A helical protein surface that mixes exposed leucines with charged and amide side chains poses a double problem: a binder must cover the greasy parts while leaving the polar groups with partners or with water. Our target, a GGDEF domain-containing protein from Pseudoxanthomonas, offers such a site. The structures here are generated by a model, and every binding effect is a prediction drawn from them, not a measurement.

Target sequence: MMLFETRAPDAPRPAGPHDGAALAPLHAPLDDALHLLQADPGHSLADPGLARLTQAGLDRLFVAARRQADRSHQGILLLLDLLPLAQRADPATASRLVAGMARQLRHHLEDQQRWQALADNAAYYRDNRQVAERIAARLLRSDQRLPHAALH

Starting binder: MKERRREELEKKLERLAKTFKKLMRNALKGGVGNPTLRADFQKDALEFLSFLEELAEELEEEEEEEEEEE

Predicted complex (target, then binder):
């Protein structure tokens, strides 16, 4: 697939573009940190800090991120059950509740998107070990001012 | 008239919420790593949020009409 298969072995998966829609951009804080760590002027690396994790660490991160995405989905399901009840109130109360629930729904959708993207990235590095090892080696060279850090 | 419009909006909300719940469950079970299902889900989520914002505005307009009649 073009999203997951067209990369050269040395190229990381690119960060998703900022879409400008109502949902917040994926990985923005992580992208900023990774750009600083890379010291590379290009934006060819996405989520390269995850490449430093072991297979076991990536799998644990995948499970944890999926659980958080699942919790956000449960919050959305609850709001969807409550919306018809909220709409039946008097018009002033219904307007306030529907508007507030829409804001909460947006928040949960943004959180779900962020947790799911983290899970996908963890799974990507777990399943593409050669790519992860090359990126981790590149990050280690960039991070050499930390002489006692165990990066393994 | 207002009650009929309110009932139509309630039925529409129930249908959209049920459809959105089904899409969410499918995305959770079968499409966790599927970018196409996530893109379709994001589009549907934005449309549903837009509907909720319109619904809140319509409820606010209904309140204003009742205040003017008093």
């Amino acid at each position: 697939m073009m999203l997951f298969e067209t990369r050269a072995p040395d190229a990381p998966r690119p960060a998703g573009p900022h879409d400008g829609a109502a949902l917040a951009p994926l990985h923005a804080p992580l992208d900023d940190a990774l750009h600083l760590l890379q010291a590379d002027p290009g934006h060819s690396l996405a989520d390269p800090g995850l490449a430093r994790l072991t297979q076991a660490g990536l799998d644990r991160l995948f499970v944890a991120a999926r659980r958080q995405a699942d919790r956000s989905h449960q919050g959305i399901l609850l709001l969807l059950d409550l919306l018809p009840l909220a709409q039946r109130a008097d018009p002033a109360t219904a307007s306030r509740l529907v508007a507030g629930m829409a804001r909460q729904l947006r928040h949960h959708l943004e959180d779900q998107q962020r947790w799911q993207a983290l899970a996908d990235n963890a799974a990507y590095y777990r399943d593409n070990r050669q790519v992860a090892e090359r990126i981790a080696a590149r990050l280690l060279r960039s991070d050499q001012r930390l002489p006692h850090a165990a990066l393994h | 008239m207002k009650e009929r419009r309110r009932e139509e909006l309630e039925k529409k909300l129930e249908r959209l919420a049920k459809t959105f719940k089904k899409l969410m469950r499918n995305a959770l079970k079968g499409g966790v790593g599927n970018p196409t299902l996530r893109a379709d889900f994001q589009k549907d989520a934005l449309e549903f949020l837009s509907f909720l914002e319109e619904l809140a505005e319509e409820l606010e307009e209904e309140e204003e009409e009742e205040e003017e009649e008093e």

The binder has 70 residues, forming two helices joined by a loop. Its F20, F48, L49 and L52 cover a hydrophobic strip that includes target L80, L83, V98 and L105, while its K21 and E53 form salt bridges with target D81 and R106. Each round makes one or more substitutions in the incumbent, the best binder so far.

Round 1 changes L to V at position 59, and the variant is predicted to bind far more weakly. The leucine, on the second helix, rests against target A94 and S95; with valine, no reliable arrangement of the complex emerges. Valine is shorter and branches next to the backbone, so it may fit this spot poorly.

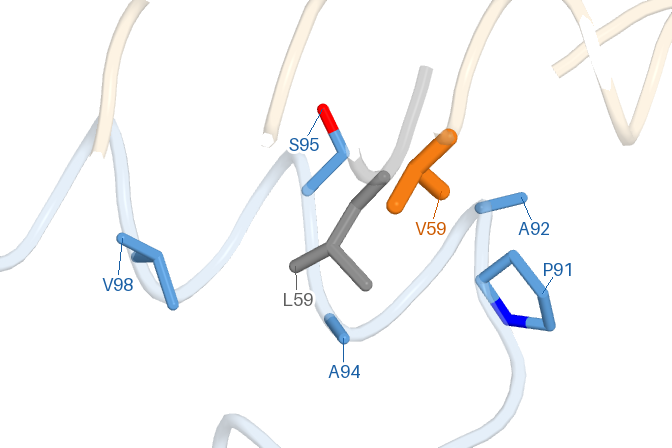
L to V at position 59, overlaid on the earlier pose, with the old side chain gray, the new one orange, and target P91, A92, A94, S95 and V98 blue. The close-ups each come from a single predicted structure, whose polar contacts are dashed; the discussion ignores those that don't recur across predictions.

Round 2 changes E to K at position 8. This binder is predicted to bind far more tightly and becomes the incumbent. Neither side chain, on the first helix, holds a steady contact with the target. Elsewhere, binder E10, A17 and F20 gain contacts with target P84, L80 and L109, respectively. Reversing a charge on this very acidic binder may help it settle, but that is an inference.

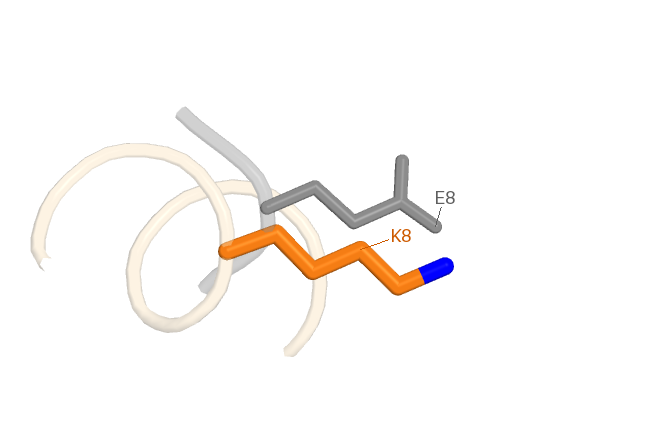
E to K at position 8, with no target residue near enough to draw.

Round 3 combines M to V at position 24, L to N at position 59 and E to G at position 60. The result is predicted to bind more tightly, and all three are carried forward. Binder V24 keeps methionine's contacts with target H73 and I76 and adds L77. Binder N59 still lies against target A94 and S95, and its amide adds a hydrogen bond to Q87, which leucine cannot make. Position 60 only grazes target S95 before and after. Other contacts shift too, including a new salt bridge from binder E14 to target R88, so no single substitution earns the credit.

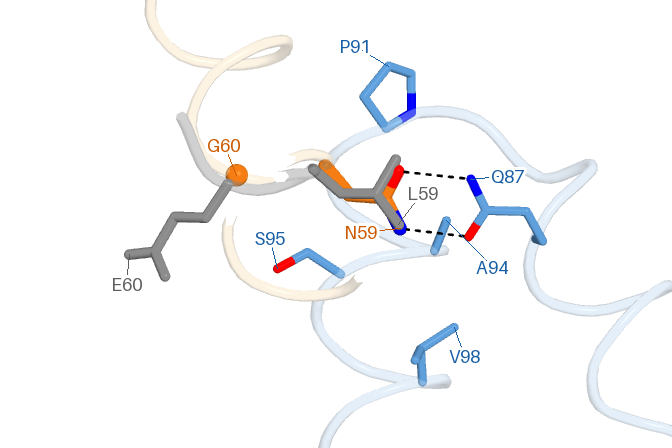
L to N at position 59 and E to G at position 60, with target Q87, P91, A94, S95 and V98.

In round 4, E to P at position 14 gives a binder predicted to bind much more weakly. The glutamate touches target P84 and pairs with R88; proline does neither. Binder R6 also loses its hold on target A89 and P91. Proline lacks the backbone NH that a helix needs, so it probably distorts the first helix.

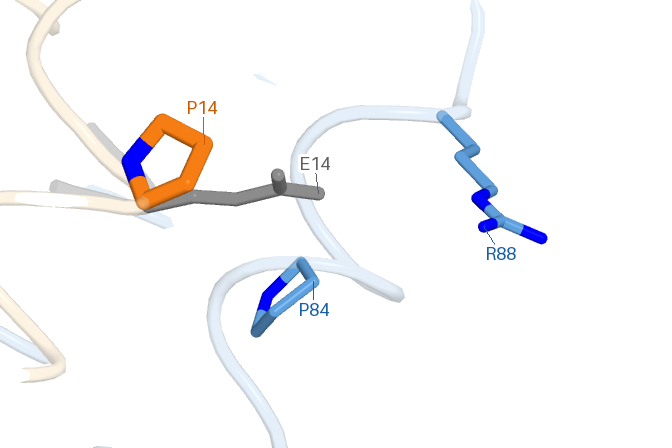
E to P at position 14, with target P84 and R88.

Round 5 tries F to L at position 20, with predicted binding about unchanged. The ring spans target L80 and L109, whereas leucine reaches only L80, and binder V24 slips off target I76. A smaller hydrophobe seems sufficient, but the incumbent stays.

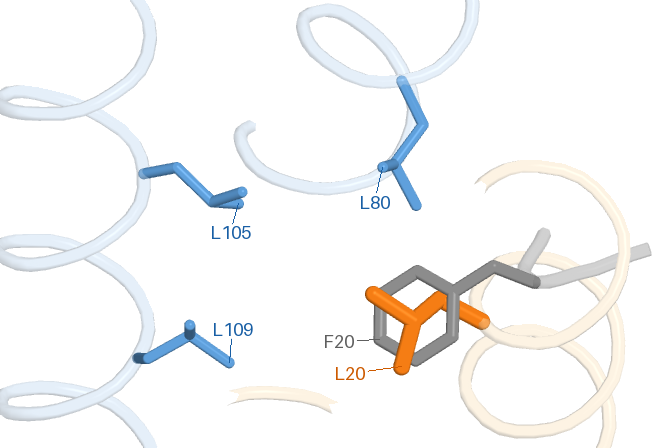
F to L at position 20, with target L80, L105 and L109.

With E to T at position 10, round 6 is predicted to bind about as tightly as the incumbent, which is retained. Glutamate lies against target R88, and threonine against both Q87 and R88. The negative charge appears dispensable here.

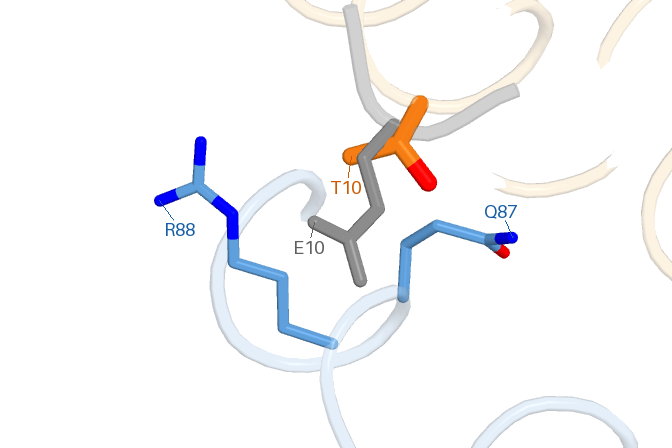
E to T at position 10, with target Q87 and R88.

Round 7 makes K to R at position 21, R to V at position 38 and N to Q at position 59. The variant is predicted to bind far more weakly, and its placement is uncertain. In the incumbent, K21 lies across target L77 and L80 and pairs with D81, R38 pairs with target D120, and N59 bonds to target Q87. Valine cannot form a salt bridge, and the other two substitutions alter reach, but we cannot separate their effects.

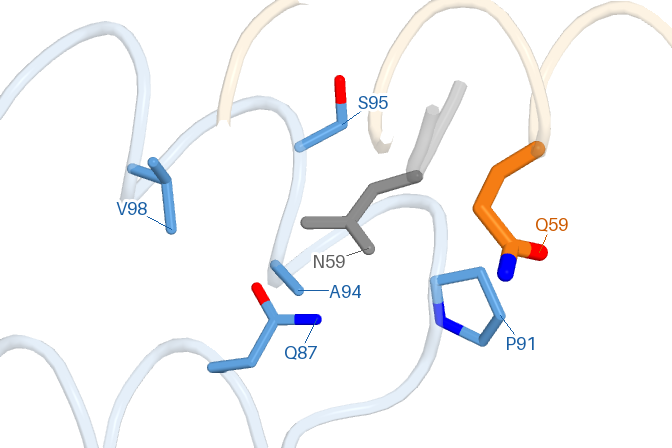
N to Q at position 59, overlaid on the earlier pose, with target Q87, P91, A94, S95 and V98.

Round 8 changes L to H at position 28, yielding a binder predicted to bind more tightly, the new incumbent. Leucine, late in the first helix, simply touches target H73. Histidine keeps that contact and hydrogen-bonds to target D70 and Q112. A ring that can both donate and accept hydrogen bonds plausibly suits this polar pocket. The gain comes despite the loss of the salt bridge from binder E14 to target R88.

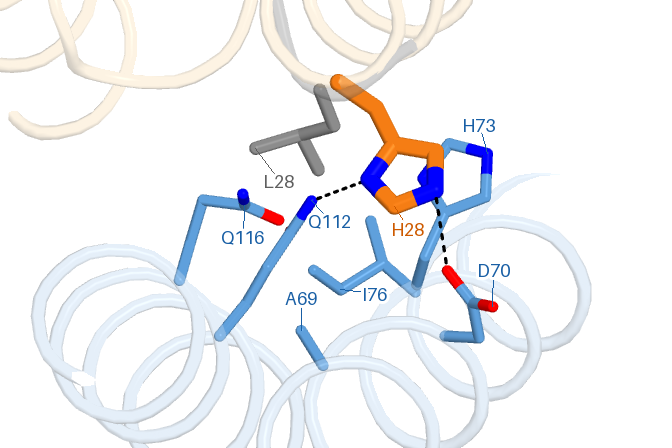
L to H at position 28, with target A69, D70, H73, I76, Q112 and Q116.

Round 9 brings L to Y at position 13, V to G at position 32 and E to M at position 63. Together they are predicted to bind much more weakly, with no dependable docking. Beforehand, L13 nestles against target L83, P84 and Q87, the loop's V32 touches target D120, and E63 meets target P91 and A92. Tyrosine may crowd its site and glycine may loosen the loop, though neither is tested alone.

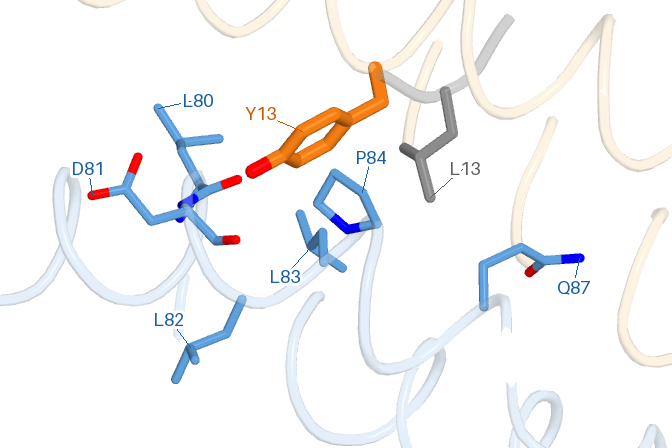
L to Y at position 13, overlaid on the earlier pose, with target L80 through P84 and Q87.

In round 10, A to F at position 27 leaves predicted binding essentially level, and the incumbent stands. Neither residue engages the target steadily, so the added hydrophobic bulk apparently finds nothing there to cover.

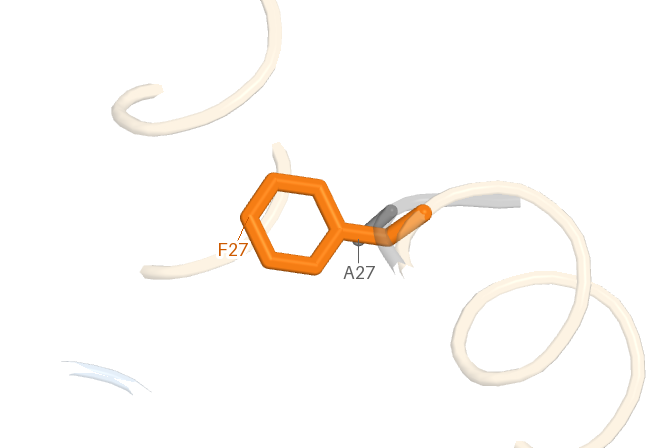
A to F at position 27, with no target residue near enough to draw.

Round 11 changes R to W at position 6, and the binder is predicted to bind far more weakly. Arginine, early in the first helix, hydrogen-bonds to the backbone of target Q87 and A89 and leans on P91. The tryptophan variant finds no convincing placement. A rigid indole with a single donor probably cannot replace a flexible side chain ending in several.

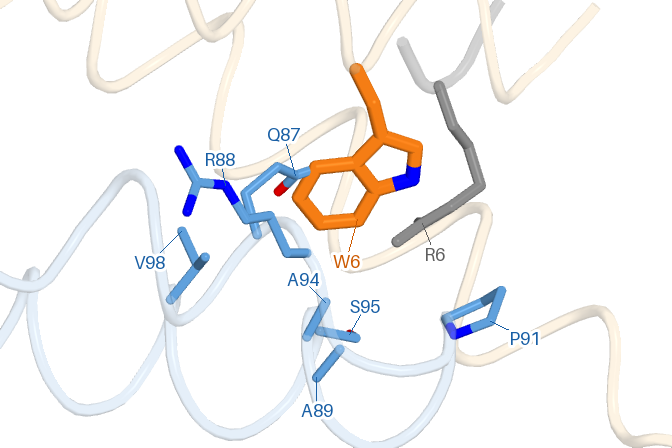
R to W at position 6, overlaid on the earlier pose, with target Q87, R88, A89, P91, A94, S95 and V98.

Round 12 joins F to Y at position 48, A to V at position 56 and N to Y at position 59; this design is predicted to bind much more weakly. Binder Y48 loses phenylalanine's contacts with target L80, L83 and L105, perhaps because a hydroxyl is costly to bury among leucines. Binder V56 still touches target V98 and A99 but loses the backbone hydrogen bond to S95. Binder Y59 merely brushes target Q87, giving up asparagine's bond and packing. Any of these losses could contribute.

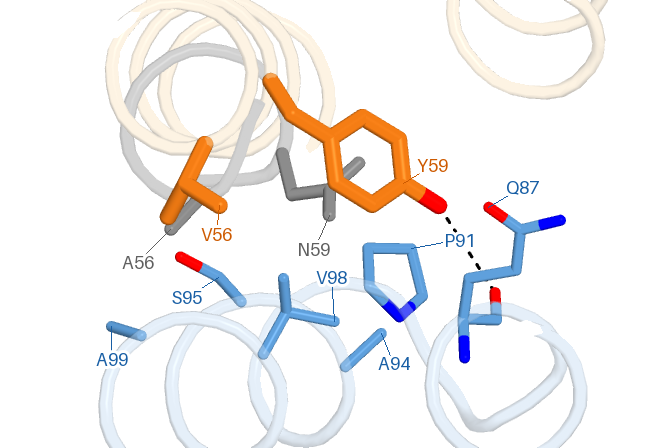
N to Y at position 59 and A to V at position 56, with target Q87, P91, A94, S95, V98 and A99.

Round 13 combines R to W at position 6, V to S at position 32 and L to I at position 52. Again the variant is predicted to bind far more weakly, without a trustworthy pose. Besides the arginine's bonds, this puts at risk the contact of V32 with target D120 and those of L52 with target L83, V98 and A102. Tryptophan alone has a similar effect, so we learn little about the other two.

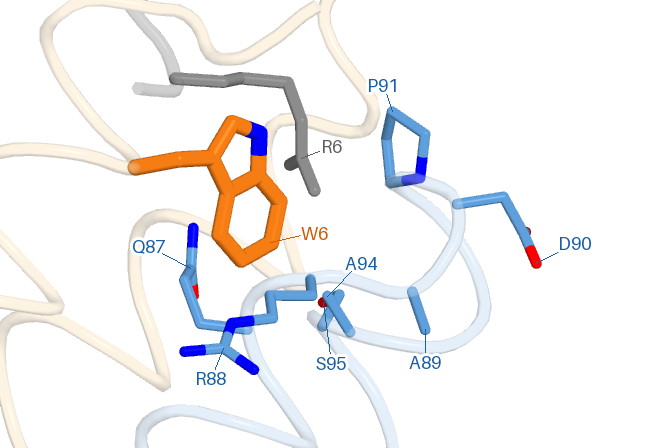
R to W at position 6, overlaid on the earlier pose, with target Q87 through P91, A94 and S95.

In round 14, R to Y at position 25 makes a binder predicted to bind much more weakly. The arginine rests on target L77, and with tyrosine the complex cannot be placed with confidence. That modest contact does not explain so large an effect.

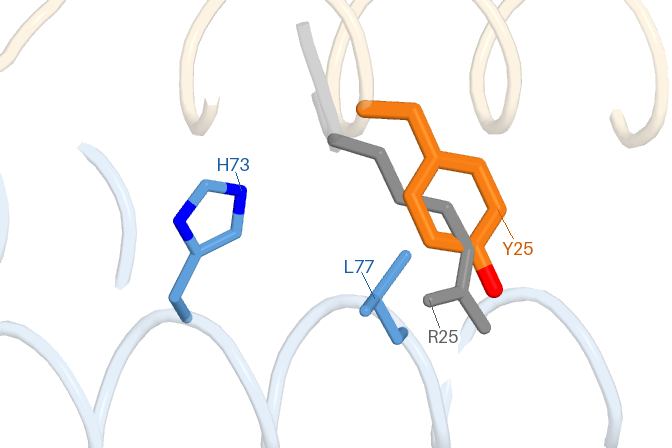
R to Y at position 25, with target H73 and L77.

Round 15 changes R to A at position 6. The variant is predicted to bind more weakly. Alanine makes none of arginine's contacts with target Q87, A89 and P91, and binder E10 and E14 come away from target R88 and P84. Since both a small and a bulky replacement fare worse, arginine's reach and hydrogen bonds likely anchor this end.

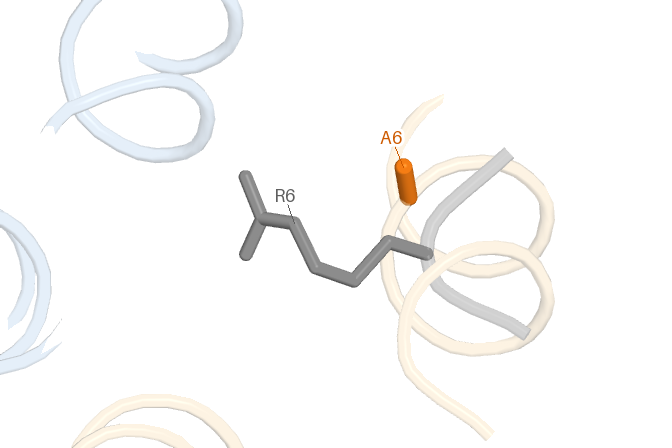
R to A at position 6, with the old binder overlaid on the new pose and no target residue near enough to draw.

Round 16, Q to V at position 42, is predicted to bind about equally well and is not kept. Glutamine, on the second helix, hydrogen-bonds to target Q113, which valine only skims. Water may readily replace this bond.

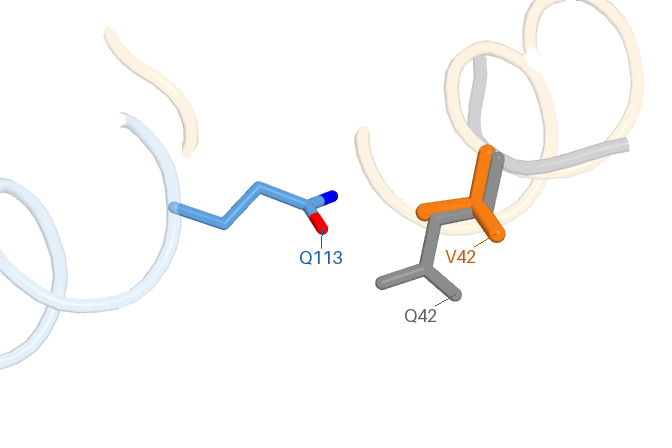
Q to V at position 42, with target Q113.

Round 17 changes G to N at position 33, and the result is predicted to bind far more weakly. This loop glycine scarcely meets target D120, and asparagine has no steady contact. Far away, binder R6 loses target P91 and binder E10 loses a salt bridge to target R88. The loop may need glycine's flexibility to position the helices.

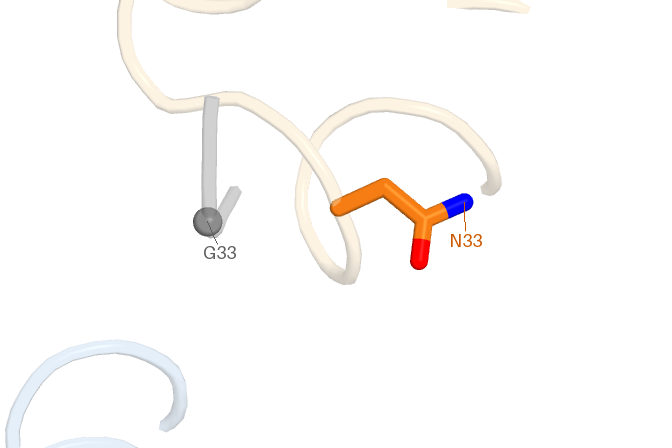
G to N at position 33, with the old binder overlaid on the new pose and no target residue near enough to draw.

The best design overall comes from round 8 and carries K8, V24, H28, N59 and G60. It is predicted to bind far more tightly than the starting binder, with a confidently modelled interface.

Final binder: MKERRREKLEKKLERLAKTFKKLVRNAHKGGVGNPTLRADFQKDALEFLSFLEELAEENGEEEEEEEEEE

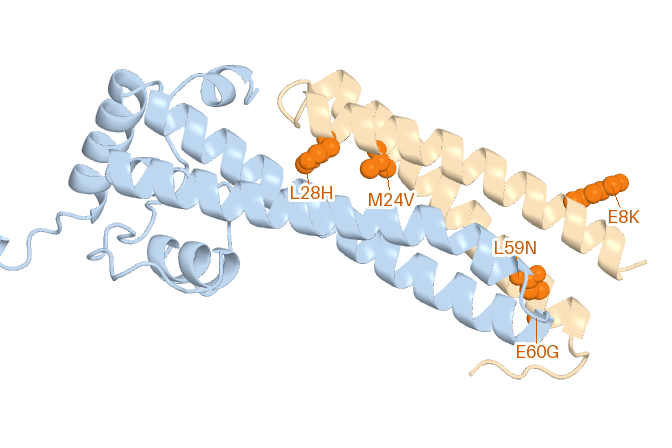
The final complex, target in pale blue and binder in pale orange, with side chains that differ from the start as orange spheres.

For this target, the predictions favor a hydrophobic center with well-matched polar groups around it. Binder F20, F48, L49 and L52 cover the leucine-rich strip, flanked by L13 and V24, and position 20 also accepts leucine. Around them, the favored design has R6 reaching the target backbone at Q87 and A89, H28 bridging target D70 and Q112, and N59 bonding to target Q87. Its K21 and E53 pair with target D81 and R106, though neither is tested alone. Away from the contacts, lysine is preferred to glutamate at binder position 8, while positions 10, 27 and 42 tolerate the substitutions tried.

The predictions argue against tryptophan or alanine at binder position 6, proline at 14, tyrosine at 25, asparagine at 33 and valine at 59. Tyrosine at 13, 48 or 59 is also suspect, although that evidence comes only from combined substitutions.